Researcher: The target is 2-amino-4-hydroxy-6-hydroxymethyldihydropteridine pyrophosphokinase from Planctomycetaceae.

Target sequence: MLPPSKNRAFLSLGSNIEPDQNLRRAVELLQAYGDVVAVSSAWQSAPVGDTDQANFINAAVLLETPLSAEELKQTAMAQIETDLKRVRDPQNKNAARTIDLDLSLFNDDVLVLDGRTIPDEDILKRPFVAIPLAELEPGYLHPMEKVTLEEIAQRFTLSEWGMVRDVEITLE

Starting nanobody, numbered sequentially along its chain: QLQLVESGGGLVQAGGSLRLSCTASGSWRLAGWFRQGPGKEREFVAYIVAIGDSTYYADSVKGRFTISRDNAKNTLYLQMNSLKSEDTAVYYCAAIAAPRSAEFVWGKGTRVTVSS

This is the structural model for those sequences.
Amino acid sequence: MLPPSKNRAFLSLGSNIEPDQNLRRAVELLQAYGDVVAVSSAWQSAPVGDTDQANFINAAVLLETPLSAEELKQTAMAQIETDLKRVRDPQNKNAARTIDLDLSLFNDDVLVLDGRTIPDEDILKRPFVAIPLAELEPGYLHPMEKVTLEEIAQRFTLSEWGMVRDVEITLE
Amino acid sequence: QLQLVESGGGLVQAGGSLRLSCTASGSWRLAGWFRQGPGKEREFVAYIVAIGDSTYYADSVKGRFTISRDNAKNTLYLQMNSLKSEDTAVYYCAAIAAPRSAEFVWGKGTRVTVSS
Repeated sequence: MLPPSKNRAFLSLGSNIEPDQNLRRAVELLQAYGDVVAVSSAWQSAPVGDTDQANFINAAVLLETPLSAEELKQTAMAQIETDLKRVRDPQNKNAARTIDLDLSLFNDDVLVLDGRTIPDEDILKRPFVAIPLAELEPGYLHPMEKVTLEEIAQRFTLSEWGMVRDVEITLE
Repeated sequence: QLQLVESGGGLVQAGGSLRLSCTASGSWRLAGWFRQGPGKEREFVAYIVAIGDSTYYADSVKGRFTISRDNAKNTLYLQMNSLKSEDTAVYYCAAIAAPRSAEFVWGKGTRVTVSS
């Protein structure tokens, strides 16, 4: 039996440096790796803590691709972050970012890549991950929790997190 | 329908070099090479993204193999240097077609044999 030739990758995106430009460019670059079949709204959230940083903007993309989860992480995601000149600071995980791409879900799989789990644990912990993903496919059944993304997203109170849909950013 | 035609395979001694070619009949967004050794599963080797010409390599070939393209001829190249017996495989060109596809199109493959 031949392996499946088409995978469904749910990618989470974030930016707080020129997010309109950087998020749109990331979505454009992802199209080289398959078919972008859905894109969420852009969501603002209040900066965490007492920072003067601009609001973080989060979104999600559903990519259909022949690439495996490992190939996506090691090639597409790494290359797009490099192309958009992401600077990682290992001493500060909350540093400002031109772009942050994470693989949050892959098919119905439960995986570990580079010490990180898929499904992404942040789906259950952070509305700026859960809500954009729920927009892509609200009925998606979380393979471990056995609840839908919509049900997960509804657990959060948007005002508590300062979350607002950014109507000025269109991700196409 | 995008078609891919590989060439350049053959027999080469360990430590030697070989260049594979893959000519595409149409536009692609990502293209590269996979290989399948005897009794092994098909594995990724290298690819190039059409926009920006970004490249990526499997760890087993980094520093030895170079992927490149000639846009005028719509052709990919895989320059293989410092060949090892472990590089013996059928090498397949693969591409994600433009403007829209979520699947690889595959060539028929070209055989590379590295003798010790």

Modeller: All structures and binding outcomes here are computed, not measured.

Researcher: Binder Y56 lies against Q74 and T75 on a target helix and hydrogen-bonds to Q74. Would Y56L loosen the binder's grip?

Modeller: No, its predicted grip tightens, and this candidate becomes the parent. Leucine gives up the hydrogen bond but still touches both residues. Binder Y47 gains a hydrogen bond to target E71 and contact with L67, while binder R100 and F104 lose some packing. A smaller side chain may let this face settle better against the helix.

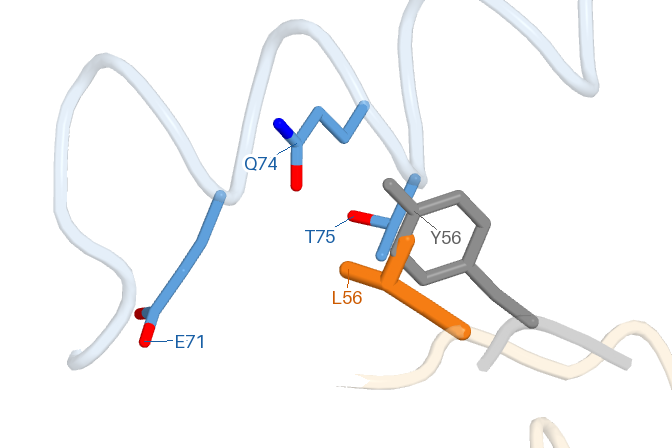
Y56L beside target E71, Q74 and T75, with the old side chain gray, the new one orange and target residues blue. In every panel, a dashed line is a polar contact in that particular model; some don't hold up in repeat predictions, and the text doesn't count them.

Researcher: In the binder's CDR3 loop, R100 forms a salt bridge with target D35, A102 touches target K6 and E64, and F104 meets target P66. Is R100N+A102M+F104L bad news for binding?

Modeller: Yes, very bad news in the prediction, so the parent stays. No reliable binding arrangement emerges. Losing the charge or crowding position 102 could be responsible, but this candidate cannot separate the changes.

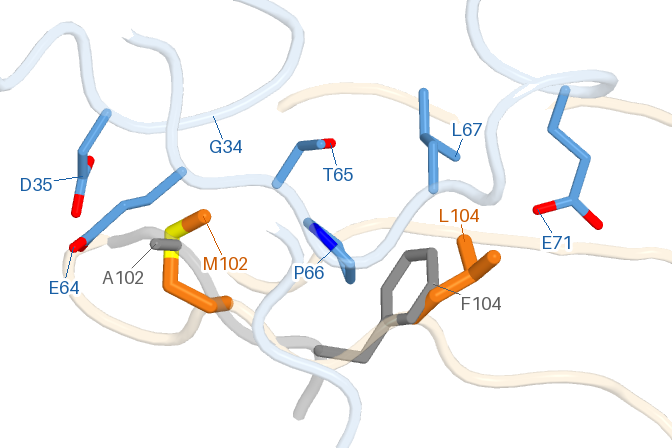
A102M and F104L near target D35, E64, P66 and L67.

Researcher: I only have budget for improved binding. Binder E103 touches target K6. Does E103R qualify?

Modeller: It doesn't; predicted binding goes down. Arginine only grazes target P66, and the hydrogen bonds from binder Y47 to target E71 and binder S54 to target Q79 disappear. A negative side chain probably suits the neighboring lysine better than a positive one.

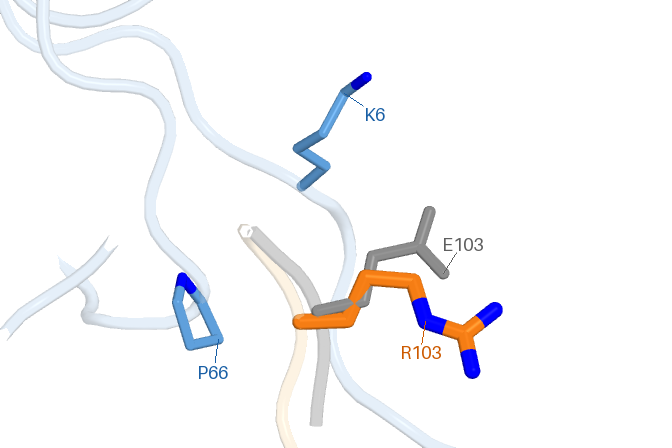
E103R with target K6 and P66.

Researcher: Binder A102 nestles against target K6 and E64. Would A102Y alone cost the binder its grip?

Modeller: Yes, the modelled grip loosens sharply. The candidate has no dependable placement on the target, so its contacts are unknown. I infer that a space suited to alanine's methyl group cannot take an aromatic ring.

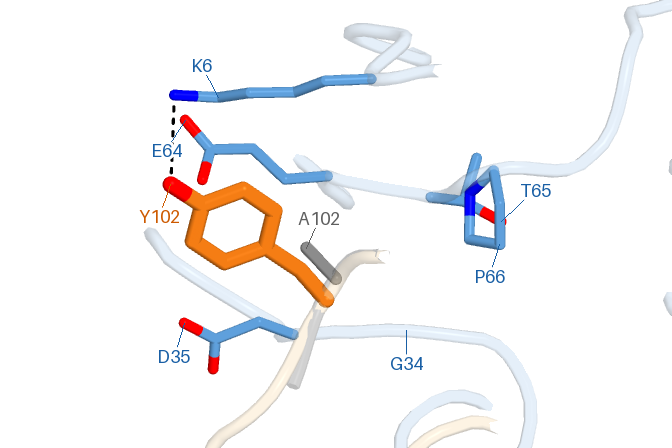
A102Y near target K6, D35 and E64.

Researcher: Binder A31 has no lasting contact with the target. Is A31M bad news?

Modeller: No, it's good news for predicted binding, and A31M joins Y56L in the parent. Methionine makes no lasting contact either, but binder F34 now meets target E71, and binder R42 gains a salt bridge to E71 and a hydrogen bond to target P66's backbone. Binder R29 and Y47 lose some contacts, including Y47's bond to E71. The effect looks indirect, perhaps through packing within the nanobody.

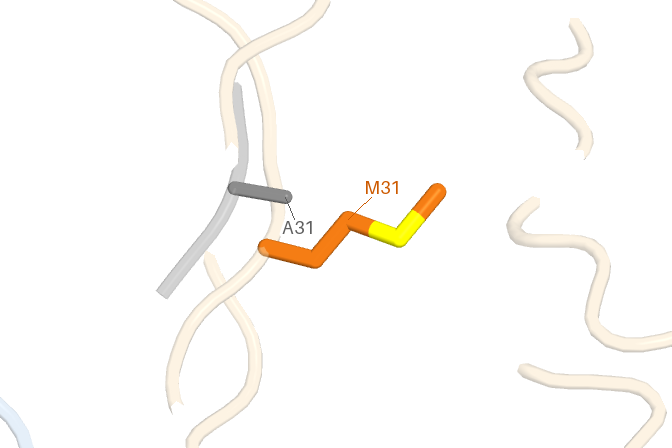
A31M, with no target residue close enough to be drawn.

Researcher: Binder I96 rests against target Y33 and P66, binder A98 has no regular partner, and binder R100 pairs with target D35. Does I96L+A98G+R100G earn a place in my budget?

Modeller: It doesn't; computed binding falls steeply. Leucine keeps the same partners and G98 still has none, but G100 scarcely reaches D35, and binder R42 loses its bond to P66. The missing salt bridge and a loop made floppier by glycines may both contribute.

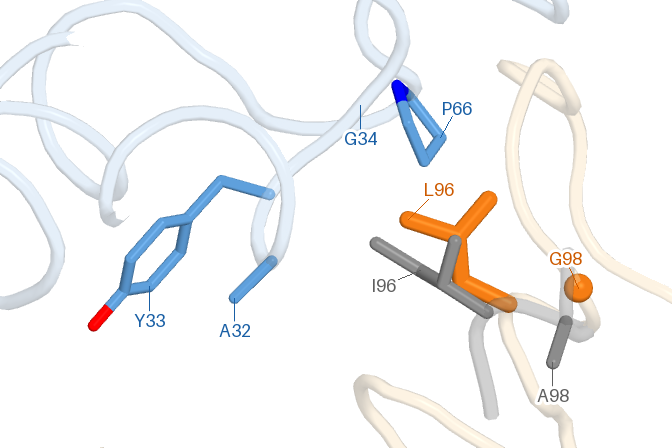
I96L and A98G near target Y33, G34 and P66.

Researcher: Would R100G alone, replacing the binder's salt-bridge partner for target D35, weaken the grip?

Modeller: Yes, the predicted grip loosens. Glycine only brushes D35. Binder R29 picks up a salt bridge to that aspartate and binder A102 touches it, apparently without making up the loss. The drop is smaller than with all three changes, suggesting that I96L, A98G or both add harm there.

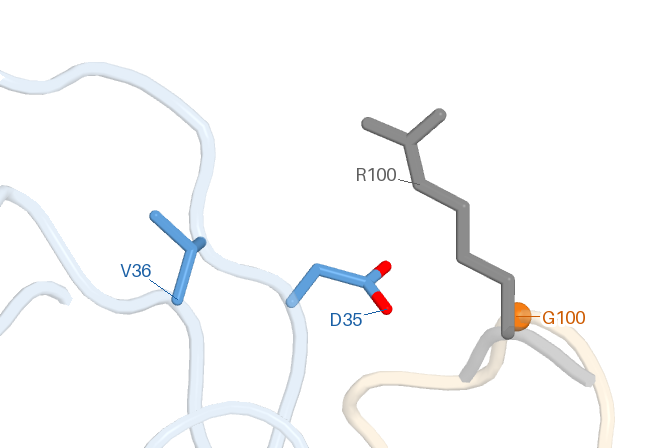
R100G with target D35 and V36.

Researcher: Binder R29 hydrogen-bonds to the backbone of target Q31 and G34. Binder S54 grazes target Q79 and D83, and binder S101 grazes target G34 and D35. Is R29F+S54N+S101Y bad news?

Modeller: Yes, predicted binding is far worse, with no trustworthy arrangement of the complex. Phenylalanine cannot donate arginine's hydrogen bonds, which is a plausible cause, although the other changes may also hurt.

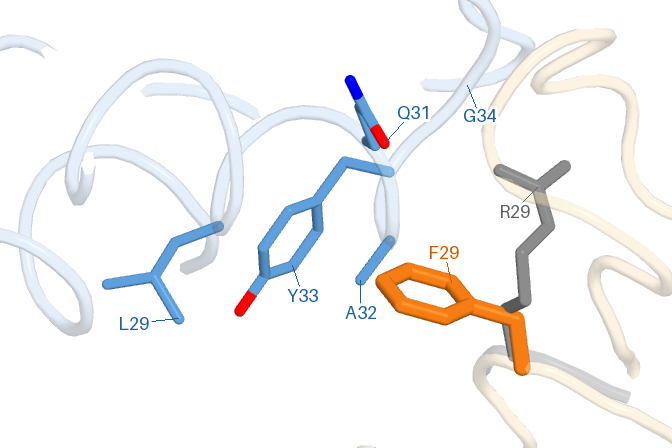
R29F, with the candidate laid onto the parent's pose, near target Q31, A32, Y33 and G34.

Researcher: Binder L56 now lies against target T75 and Q79. Does L56V qualify as an improvement worth paying for?

Modeller: It doesn't; predicted binding is about flat, so leucine stays. Valine keeps the Q79 contact and loses T75. The position seems to accept either branched hydrophobic side chain.

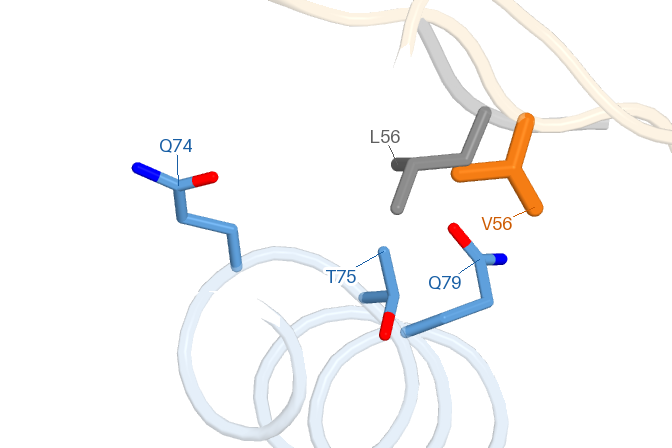
L56V beside target Q74, T75 and Q79.

Researcher: Binder Y47 touches target Y33 and T75 and hydrogen-bonds to Y33. Binder I96 meets target Y33 and P66, and binder A102 meets target K6 and E64. Would Y47F+I96F+A102Y lose grip?

Modeller: Yes, a great deal in the prediction. F47 has no persistent contact, F96 adds target G34, and Y102 sits against target D35 instead of its old partners. Binder R100 loses its salt bridge, and binder R42 and Y92 leave target L2, though binder W106 reaches target P4. A102Y is the leading suspect because it is so damaging alone.

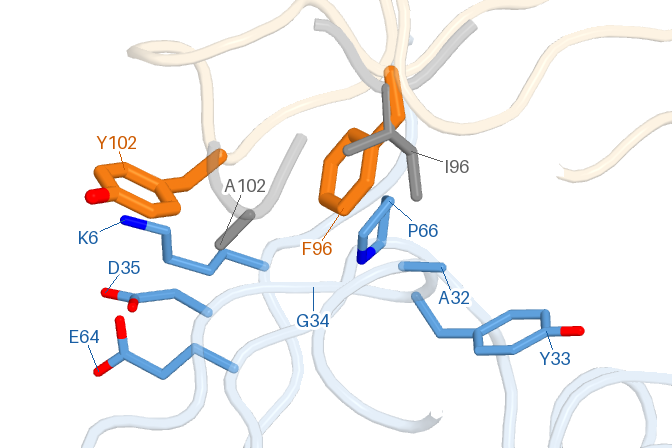
A102Y and I96F near target K6, Y33, D35, E64 and P66.

Researcher: Binder S54 only skims target Q79 and D83. Is S54T bad news?

Modeller: Neither good nor bad: expected binding is about the same, and the parent keeps serine. Threonine makes fuller contact with Q79, but its extra methyl group seems to add little against this polar stretch of helix.

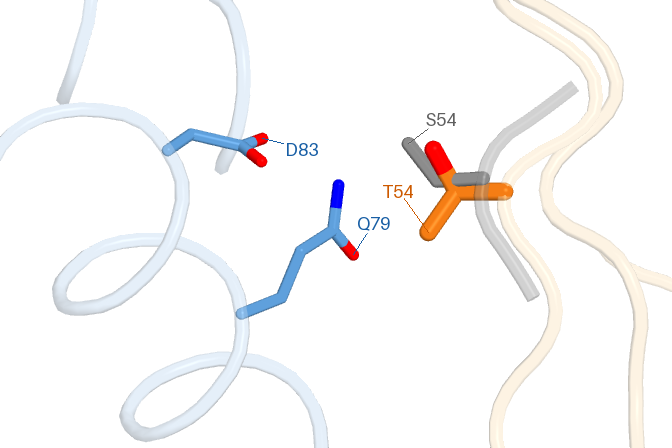
S54T with target Q79 and D83.

Researcher: Binder I96 sits against the rings of target Y33 and P66. Does I96L alone make my budget?

Modeller: It doesn't; predicted binding goes down. Leucine touches the same residues, and binder F44, S54 and E103 even gain contacts with target E71, Q79 and K6, respectively. The contacts don't explain the decline.

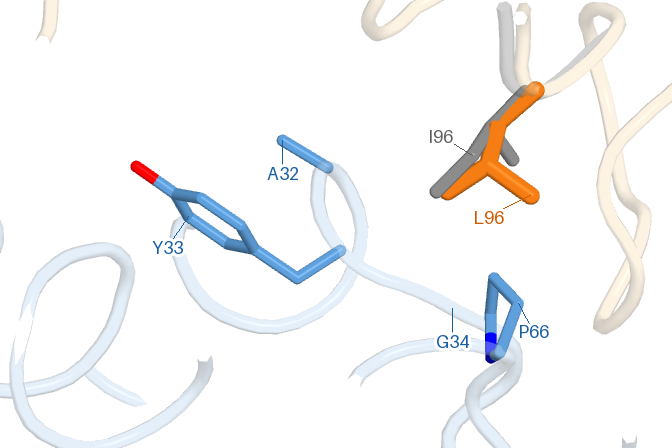
I96L beside target Y33 and P66.

Researcher: Would A102K, replacing the binder alanine that touches target K6 and E64, loosen the grip?

Modeller: Yes, the computed grip is far weaker, and no clear docking position emerges. Lysine could in principle pair with E64, but it also brings positive charge near K6. Since every candidate with methionine, tyrosine or lysine here fares badly, limited room is the simplest inference.

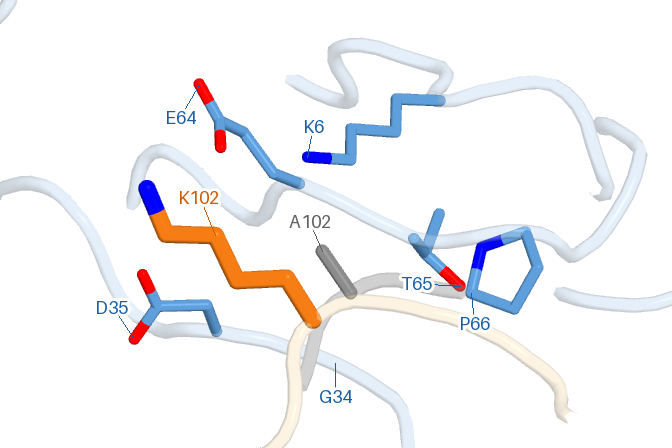
A102K near target K6, D35 and E64.

Researcher: Binder Y47 contacts target Y33 and T75, binder I96 contacts target Y33 and P66, and binder R100 pairs with target D35. Is Y47H+I96Y+R100A bad news?

Modeller: Yes, very bad news for modelled binding. H47 keeps its partners and adds a hydrogen bond to target Q79. Y96 shifts to target A32 and G34, bonding to G34's backbone, while A100 loses D35. Despite other new contacts, binder R29 and R42 lose their bonds to the target backbone at G34 and P66. The additions probably cannot replace those bonds, the salt bridge and the packing at position 96.

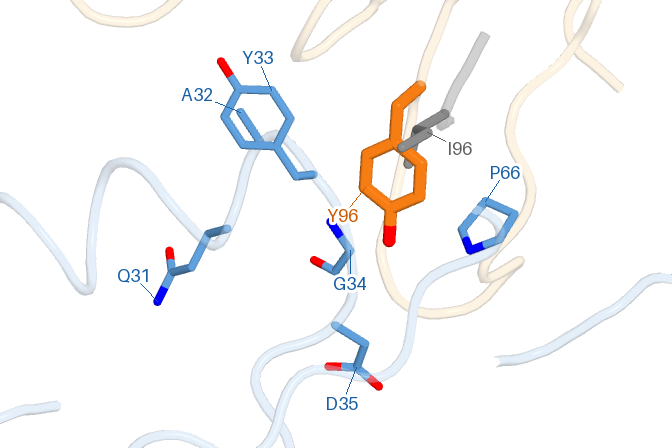
I96Y near target A32, Y33, G34 and P66.

Researcher: Binder R29 bonds to the backbone of target Q31 and G34, binder Y47 bonds to target Y33 and touches T75, and binder I96 meets target Y33 and P66. Does R29K+Y47F+I96L qualify for my budget?

Modeller: It qualifies; predicted binding goes up, making this the parent. K29 keeps the backbone bonds and adds contact with target A32. F47 has no lasting target contact, L96 keeps its partners, and binder S54 hydrogen-bonds to target Q79. Because I96L alone hurts, R29K, Y47F or both presumably offset it or change how it fits, but neither can be credited individually.

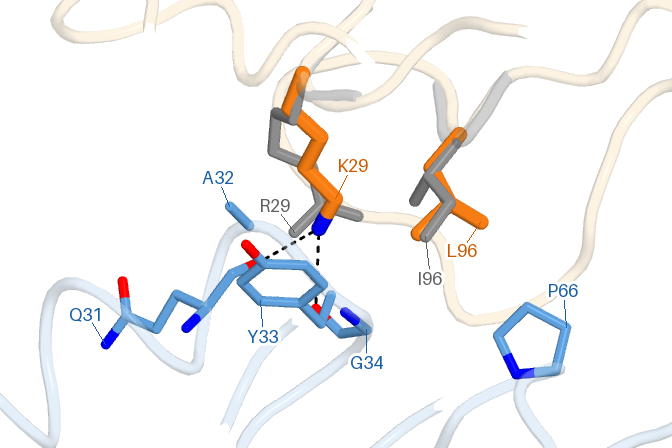
I96L and R29K near target Q31, A32, Y33, G34 and P66.

Researcher: Which design is best overall?

Modeller: The one carrying R29K+A31M+Y47F+Y56L+I96L. Its predicted binding is far better than the starting design's, and its interface is modelled with confidence.

Final sequence: QLQLVESGGGLVQAGGSLRLSCTASGSWKLMGWFRQGPGKEREFVAFIVAIGDSTLYADSVKGRFTISRDNAKNTLYLQMNSLKSEDTAVYYCAALAAPRSAEFVWGKGTRVTVSS

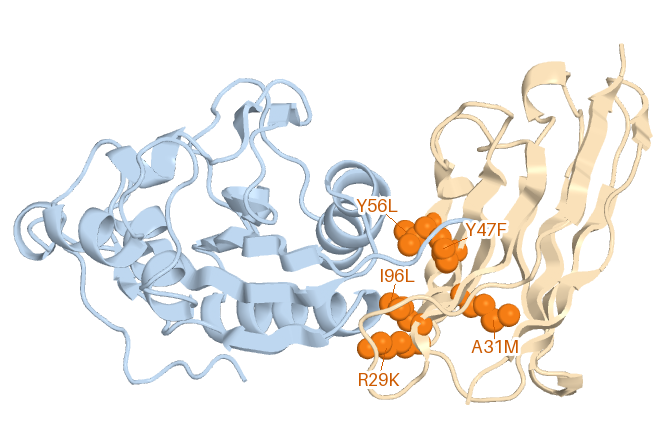
The whole final complex, with the target pale blue, the binder pale orange and side chains that differ from the start as orange spheres.

Researcher: What does this target want from a binder?

Modeller: The predictions favor hydrophobic contact around target Y33 and P66, supplied by binder L30, L96 and F104, together with well-placed positive side chains. Binder K29 donates hydrogen bonds to the target backbone at Q31 and G34, binder R100 pairs with target D35, and binder R42 with target E71.

Along the target helix from E71 to Q79, they favor leucine or valine at binder 56 and serine or threonine at 54, alongside binder F34 and F44. Binder Y92 and W106 cover the target's N-terminus. Methionine at binder 31 seems to help indirectly, while K29, F47 and L96 are supported only as a set.

They argue against enlarging binder A102, reversing the charge of E103 or removing that of R100. Aromatic residues at binder 29 or 96 also look risky, though they appear only in combination with other changes.